# Substitutions in a minibinder against a seed-plant RNA polymerase alpha subunit

Target, an RNA polymerase alpha subunit from Spermatophyta (possibly a single domain): MIWNELKTAESSPRWKCLESRTDSKRSHYGRFSISPLLKGQANTLAIAIRKTLLQEVKGTYITYARFQKNILHEYSSIIGIKESVHDILMNLKQIVLRSELYGIHEASICTVGPKNVTAQDIILPSSIQIIDDTQHIASLTKRIPFNVTLKIEKKKRYTIENMKQPKDIFFPIDGVSLPVQNVNFSIYSYKSSDNIQEMLIFEIWTNGGLTPRETIYEACWSLLDLIIPLLCVEQNIKNSQKKPNPLSLVTKDRNKKKIGRRVT

Starting binder, 76 residues: SPKEKLRLLRRIAEEFAREYEERGGRGSERIEFMLDEFDDKYDEVFGAIDDDDIDEDDIIDVLIFYILFFLVIVRL

Backbone model:
Amino acid sequence: MIWNELKTAESSPRWKCLESRTDSKRSHYGRFSISPLLKGQANTLAIAIRKTLLQEVKGTYITYARFQKNILHEYSSIIGIKESVHDILMNLKQIVLRSELYGIHEASICTVGPKNVTAQDIILPSSIQIIDDTQHIASLTKRIPFNVTLKIEKKKRYTIENMKQPKDIFFPIDGVSLPVQNVNFSIYSYKSSDNIQEMLIFEIWTNGGLTPRETIYEACWSLLDLIIPLLCVEQNIKNSQKKPNPLSLVTKDRNKKKIGRRVT
Amino acid sequence: SPKEKLRLLRRIAEEFAREYEERGGRGSERIEFMLDEFDDKYDEVFGAIDDDDIDEDDIIDVLIFYILFFLVIVRL
């Protein structure tokens, strides 16, 4: 077969999910394979994807909270609530969210004690889901109102830092949600036909803000989004040497099927 | 949009394949075969995007193909 000499053309790499399990609401595991790869290709691909999984795949999180009037600073005590404002903010930070939409969203808690307030008590837009609704927020020991306004955000890579609200209105919750907790990869070599081929195995742990499969999808797009501008610069240089777009359909290669595919 | 990005990536890949053919001819058969494999996956993905029955693994296959093509194969 002609393309046996080219070593990369025996078959295109295939992605497979080998194992997927949920160990807890906050611990999701996936094991995936990519094969066949030529010798050396698995390592380059693995390093790029792992780095992107850990650094560029971002989740959804609570960025600000506003409490009832008369809360002046983070270490305030509130009569009828066991936790300080600081404790409540730290509990809110632990909430894992999913959102399909980028940008800033608003949610609220409106309840009356005595009760233990959990993530289940958050009133969310329909586009946002809580992964673990048992996350503790506050212990109300008296029959008091507990009204909190929340800002929720899913940031794009080039998001400008939001201007901070006045301290007596909104309290910031620092940190960026990174749903990927750990990534391991393994590379296995094997002989197929006359070539050495590689199988790349990924293991991905997430907190449920994204599934391991979803993190791969997002990582692949993040890599391609990084590459596209660089390719467009090279393309502009080469386009000064090519015929205009309509003529490119006429300058078809030996396979008219590819040109016809672009029409679809 | 994802479809526009995939179309751009395909156009760029085709132009790399054509340039490679102009330089050596026989190397283009490998790249042409990879682009034919992509055409089959591309049609599947675009058809699935218009239909209810999108297989995310097939989308990931297409994305991994482009990553491999541009970062690993072409840069080598």
């Amino acid at each position: 077969m002609i393309w046996n000499e080219l070593k990369t053309a025996e078959s295109s790499p295939r992605w497979k999910c080998l194992e997927s399990r949920t160990d807890s609401k906050r611990s999701h595991y996936g094991r995936f394979s990519i094969s066949p790869l030529l010798k050396g290709q698995a390592n380059t691909l693995a390093i790029a994807i792992r780095k992107t999984l850990l650094q560029e795949v971002k989740g959804t999180y609570i960025t600000y909270a506003r409490f009832q009037k008369n809360i002046l600073h983070e270490y305030s005590s509130i009569i009828g609530i066991k936790e300080s404002v600081h404790d409540i903010l730290m509990n809110l930070k632990q909430i894992v969210l999913r959102s399909e939409l980028y940008g800033i969203h608003e949610a609220s808690i409106c309840t009356v004690g005595p009760k233990n307030v959990t993530a289940q008590d958050i009133i969310l837009p329909s586009s946002i889901q809580i992964i673990d609704d048992t996350q503790h927020i506050a212990s109300l020991t008296k029959r008091i109102p507990f009204n909190v306004t929340l800002k929720i955000e899913k940031k794009k890579r080039y998001t400008i830092e939001n201007m901070k609200q006045p301290k007596d209105i909104f309290f910031p919750i620092d940190g960026v949600s990174l749903p990927v907790q750990n990534v391991n990869f393994s590379i296995y070599s094997y002989k197929s036909s006359d070539n050495i081929q590689e199988m790349l195995i990924f293991e991905i742990w997430t907190n449920g803000g994204l599934t391991p499969r979803e993190t791969i999808y997002e990582a692949c797009w993040s890599l391609l989004d990084l590459i596209i501008p660089l390719l467009c610069v090279e393309q502009n240089i080469k386009n000064s040497q090519k015929k205009p777009n309509p003529l490119s359909l006429v300058t078809k290669d030996r396979n008219k099927k590819k040109i016809g595919r672009r029409v679809t | 949009s994802p479809k526009e990005k995939l179309r751009l990536l395909r156009r760029i890949a085709e132009e790399f394949a054509r340039e490679y053919e102009e330089r050596g001819g026989r190397g283009s058969e490998r790249i042409e075969f990879m682009l034919d494999e992509f055409d089959d996956k591309y049609d599947e993905v675009f058809g699935a995007i218009d239909d209810d029955d999108i297989d995310e693994d097939d989308i990931i296959d297409v994305l991994i193909f482009y990553i491999l093509f541009f970062l690993v194969i072409v840069r080598l």

The site centers on a target helix running through Tyr217, Trp221, Leu224 and Leu231, with Trp15 on a nearby strand. The binder lays its third helix across this largely hydrophobic surface, with its first helix alongside. All structures and effects here come from computation, and none has been tested by experiment.

## Round 1: L71F

What does L71F, late in the binder's third helix, do to the starting design?

The predicted effect is positive. Leucine reaches only the target's Ile227, while phenylalanine also meets Thr44 and Leu45, probably filling the space between two target helices more fully. The binder's first helix resettles too, losing the salt bridge from its Lys5 to the target's Asp225. L71F enters the running best.

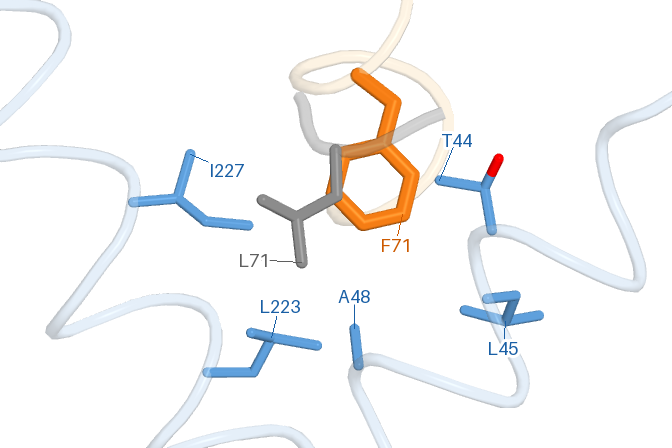
L71F near the target's Thr44, Leu45 and Ile227, with the old side chain gray, the new one orange and target residues blue. Only one of the repeated predictions is pictured each time, with dashes for its possible hydrogen bonds; the text goes by what most predictions agree on, which may be fewer bonds.

## Round 2: L63Q

How does L63Q, midway along the third helix, compare with the running best?

Its predicted effect is negative. Both side chains lie against the target's Cys220, Trp221 and Leu224, and glutamine adds a hydrogen bond to the backbone of Tyr217. That bond apparently cannot repay the cost of putting a polar amide among hydrophobic neighbors. Leucine stays.

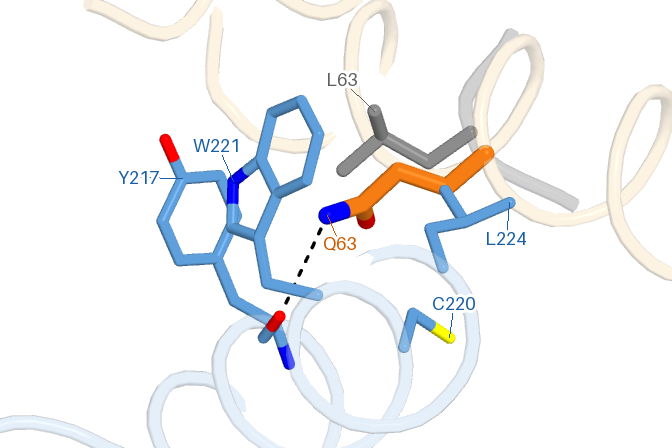
L63Q with the target's Tyr217, Cys220, Trp221 and Leu224.

## Round 3: E19R

What follows when E19R reverses a charge in the first helix?

The predicted effect is negative. Glutamate hydrogen-bonds to the target's Gln235, whereas arginine loses that bond and sits near the positive Lys238. Repulsion may add to the loss, and the substitution is dropped.

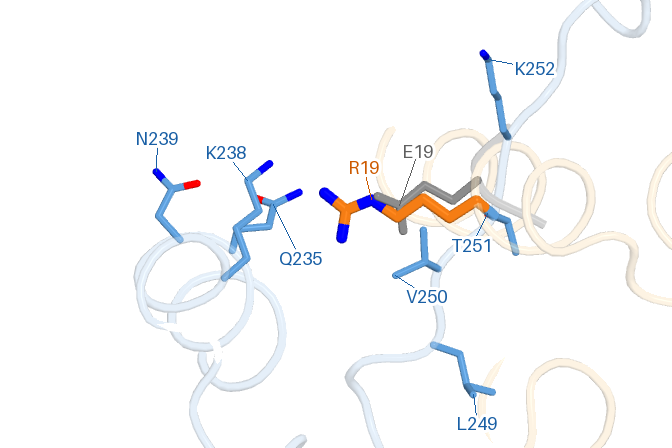
E19R near the target's Gln235 and Lys238.

## Round 4: E4G

What happens when E4G removes a side chain near the binder's N-terminus?

The predicted effect is neutral. Neither residue makes lasting contact with the target, which may explain the tolerance, although the binder's Leu9 slips off the target's Trp221. The running best is unchanged.

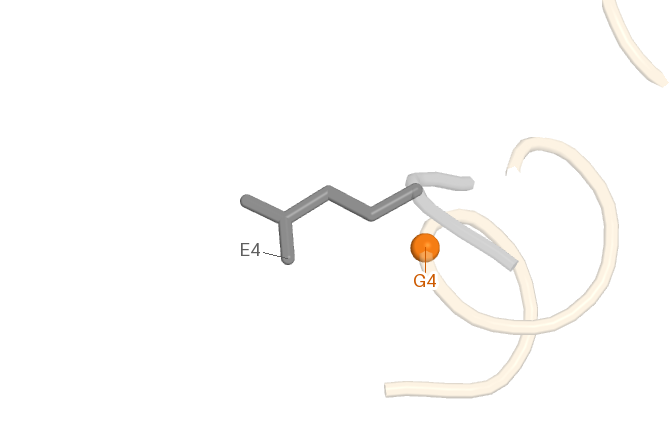
E4G, with no target residue close enough to draw.

## Round 5: D55P

How does the design respond to D55P, in the loop before the third helix?

Here the predicted effect is negative. Aspartate only grazes the target's Arg213, and proline has no regular partner. So small a contact change explains little, though proline's rigid backbone might account for the binder's altered placement. Aspartate remains.

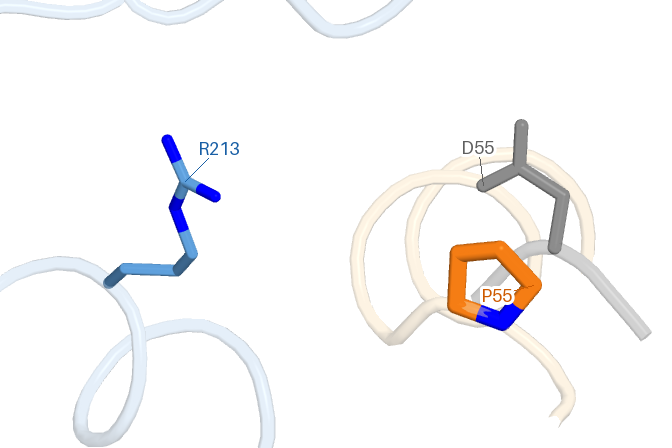
D55P beside the target's Arg213.

## Round 6: E15W

What comes of E15W in the first helix?

The predicted effect is strongly negative. Neither glutamate nor tryptophan holds a consistent target contact here, so the cause appears indirect. The binder moves, its Leu9 trading the target's Leu224 for Ile228, while its Phe16 leaves Cys232 and its Ile73 leaves Leu231. The substitution is discarded.

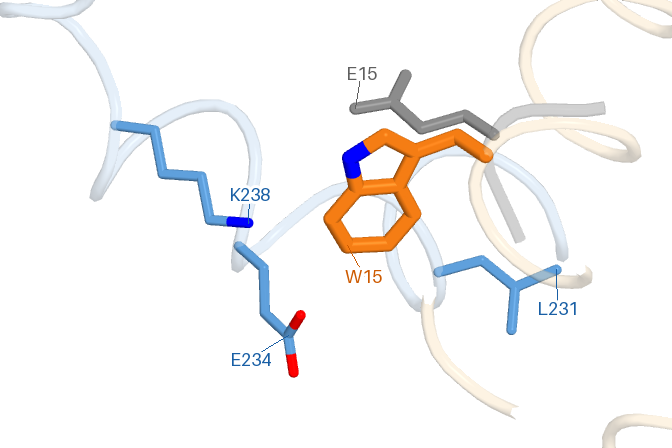
E15W near the target's Leu231, Glu234 and Lys238, with the old binder overlaid on the new pose.

## Round 7: R30Q

What is the effect of R30Q in the second helix?

It is predicted to be neutral. Arginine merely brushes the target's Leu38 and Gln41, so little seems to be lost when glutamine engages neither. The running best keeps arginine.

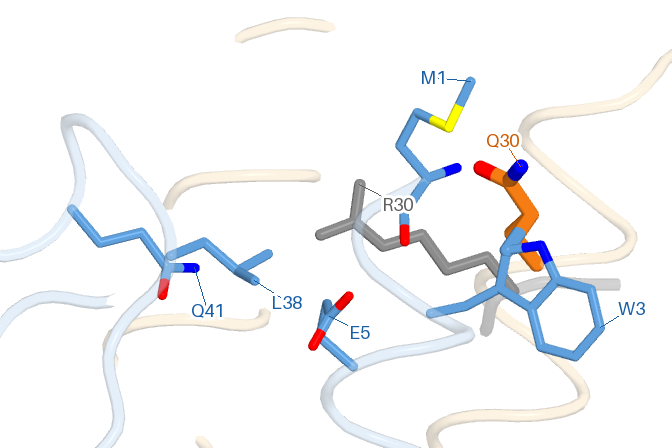
R30Q near the target's Leu38 and Gln41.

## Round 8: I59F

How does I59F, early in the third helix, fare?

It has a large negative predicted effect. Both residues rest against the target's Tyr217, so the ring gains no new partner. The binder repositions, and its Leu9, Ile12 and Phe16 lose their respective contacts with the target's Trp221, Ile228 and Cys232. The ring may be too bulky for the original fit. Isoleucine is retained.

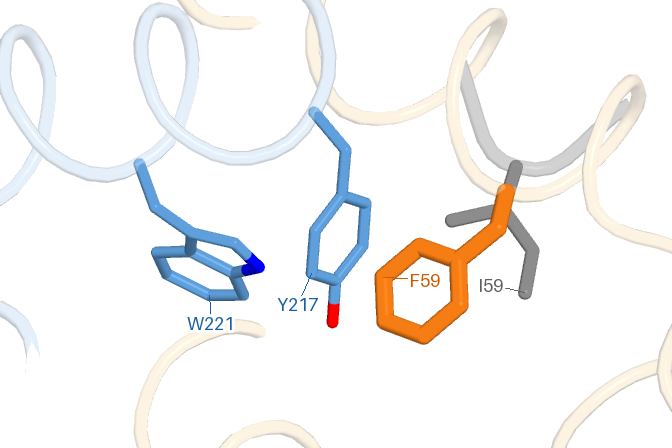
I59F with the target's Tyr217 and Trp221.

## Round 9: D57N

What does D57N, near the start of the third helix, change?

The predicted effect is negative. Asparagine preserves the packing and hydrogen bond with the target's Trp15, but the salt bridge to Arg213 becomes an ordinary hydrogen bond. Since the two side chains are similar in shape, the charge is probably what matters. Aspartate stays.

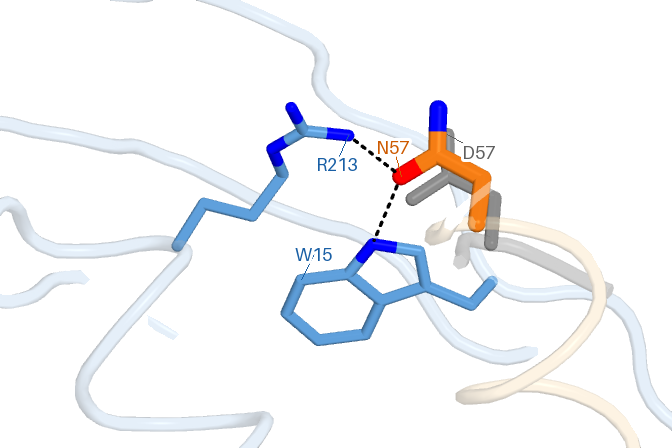
D57N with the target's Trp15 and Arg213.

## Round 10: E56M

What happens one position earlier, with E56M?

The predicted effect is positive. Glutamate forms a salt bridge with the target's Arg213, while methionine lies along Arg213, Glu214 and Tyr217. This broader packing plausibly outweighs the lost bridge, especially as the binder's Asp57 can still pair with that arginine. The first helix also adjusts, restoring the bridge from its Lys5 to the target's Asp225. E56M joins L71F in the running best.

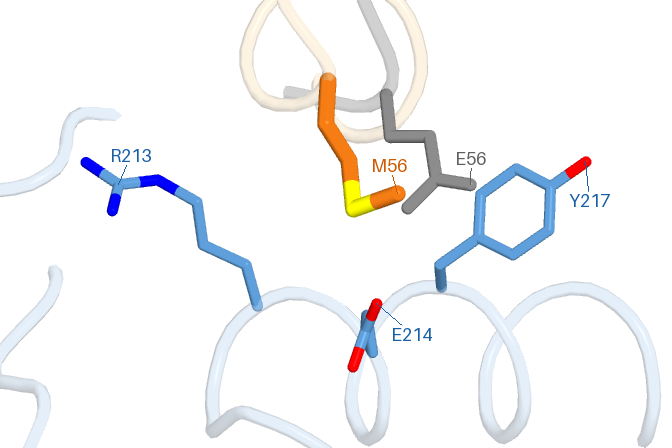
E56M with the target's Arg213, Glu214 and Tyr217, the old binder overlaid on the new pose.

## Round 11: E19R

What does E19R do in a binder that now carries Met56?

Again the predicted effect is negative. This time glutamate gives up a salt bridge with the target's Lys238, and arginine forms one with Glu234. Even with an acidic partner arginine does worse, suggesting that glutamate better suits the Gln235 and Lys238 side of this patch. Glutamate is kept.

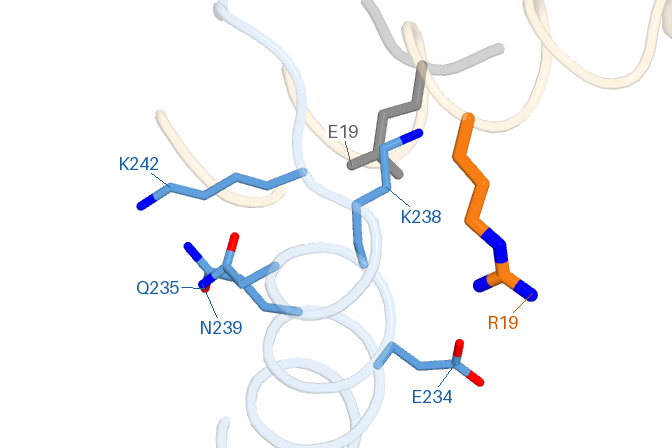
E19R near the target's Glu234, Gln235 and Lys238.

## Round 12: L63Q

And how does L63Q behave in this running best?

The predicted effect is negative, and large. Leucine now nestles against the target's Tyr217 as well as Cys220, Trp221 and Leu224. Glutamine exchanges the Tyr217 packing for a backbone hydrogen bond, and the binder's Ile64 loses touch with Cys220. As before, a polar group seems costly in this hydrophobic center, and leucine stays.

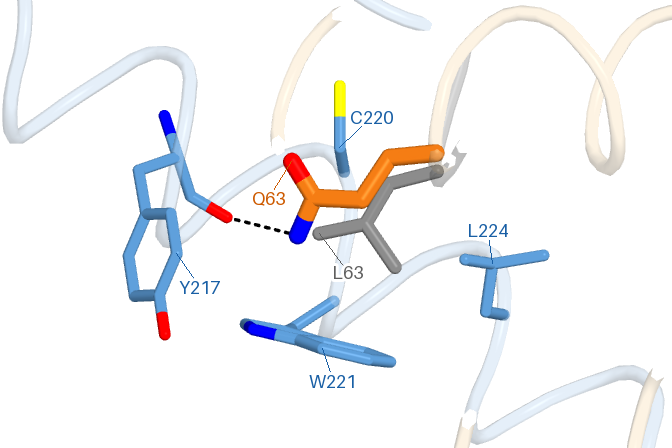
L63Q among the target's Tyr217, Cys220, Trp221 and Leu224.

## Round 13: F65K

What results from F65K in the third helix?

A strongly negative effect is predicted. Phenylalanine has no persistent target contact, whereas lysine touches the target's Ser12 and hydrogen-bonds to the backbone of Pro13. Yet the binder's Lys5 and Leu8 lose contacts on the long target helix. Phenylalanine may support the binder's own fold, though the contacts cannot establish this. It remains in place.

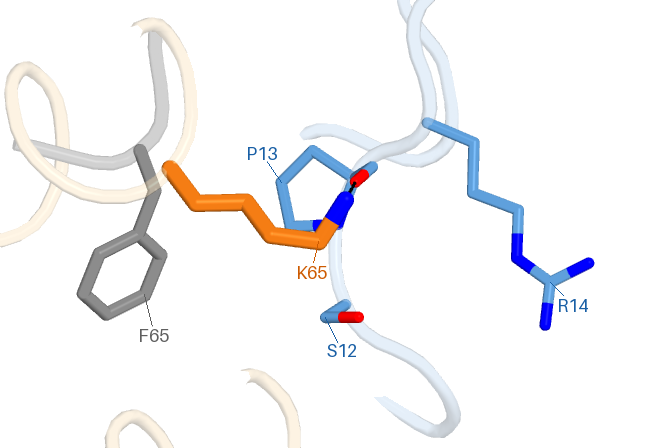
F65K beside the target's Ser12, Pro13 and Arg14.

## Round 14: E37W

How does the second helix take E37W?

The predicted effect is strongly negative. Glutamate only skims the target's Glu10, Ser11 and Ser12. With tryptophan, the binder cannot be placed reliably, so no new contacts can be read. Crowding of that loop is one guess. The substitution is dropped.

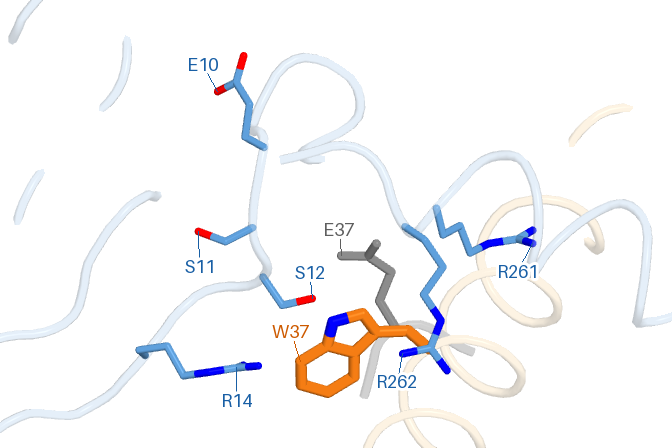
E37W near the target's Glu10, Ser11 and Ser12, with the variant overlaid on the earlier design's pose.

## Round 15: D61E

What does D61E, which lengthens an acidic side chain in the third helix, do?

The predicted effect is positive. Both residues lie against the target's Arg14 and Trp15 and hydrogen-bond to the Trp15 backbone, but glutamate loses the salt bridge to Arg14. The local contacts therefore do not explain the gain. It may come from the binder reseating, as its Glu15 gains a hydrogen bond to the target's Gln235 and its Val72 reaches Leu45. D61E is kept.

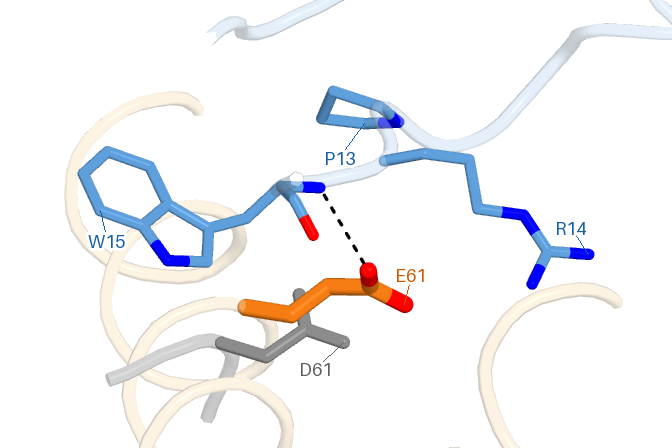
D61E with the target's Pro13, Arg14 and Trp15.

## The final design

The overall best combines L71F, E56M and D61E: SPKEKLRLLRRIAEEFAREYEERGGRGSERIEFMLDEFDDKYDEVFGAIDDDDIDMDDIIEVLIFYILFFFVIVRL

Its modelled interface is confident, and the predicted effect relative to the start is strongly positive.

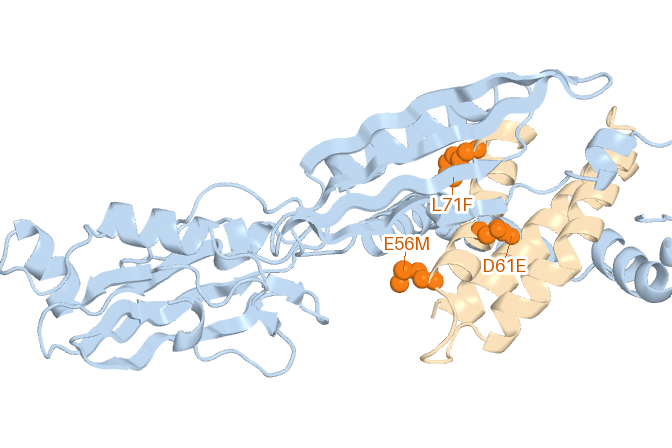
The final complex, with the target pale blue, the binder pale orange and the substituted side chains as orange spheres.

## What this target wants

The predictions favor a hydrophobic third helix. The binder's Ile59, Ile60, Leu63, Ile64 and Ile67 cover the target from Trp15 and Tyr217 to Leu224, with leucine preferred at 63 and isoleucine at 59. Methionine at 56 and phenylalanine at 71 extend this packing at either end. Leu6, Leu9 and Ile12 of the first helix add contacts along the target's Trp221 to Leu231, though these positions were not varied.

Around the rim, the predictions favor acidic binder residues: Asp57 for the target's Arg213, Glu61 against Arg14 and the Trp15 backbone, and Glu19 near Gln235 and Lys238. Binder positions 4 and 30 tolerate the substitutions tried.

The predictions disfavor glutamine at binder position 63, phenylalanine at 59, arginine at 19 and asparagine at 57. They also argue against tryptophan at 15 or 37, proline at 55 and lysine at 65, even though the residues replaced there had little direct contact with the target at the time.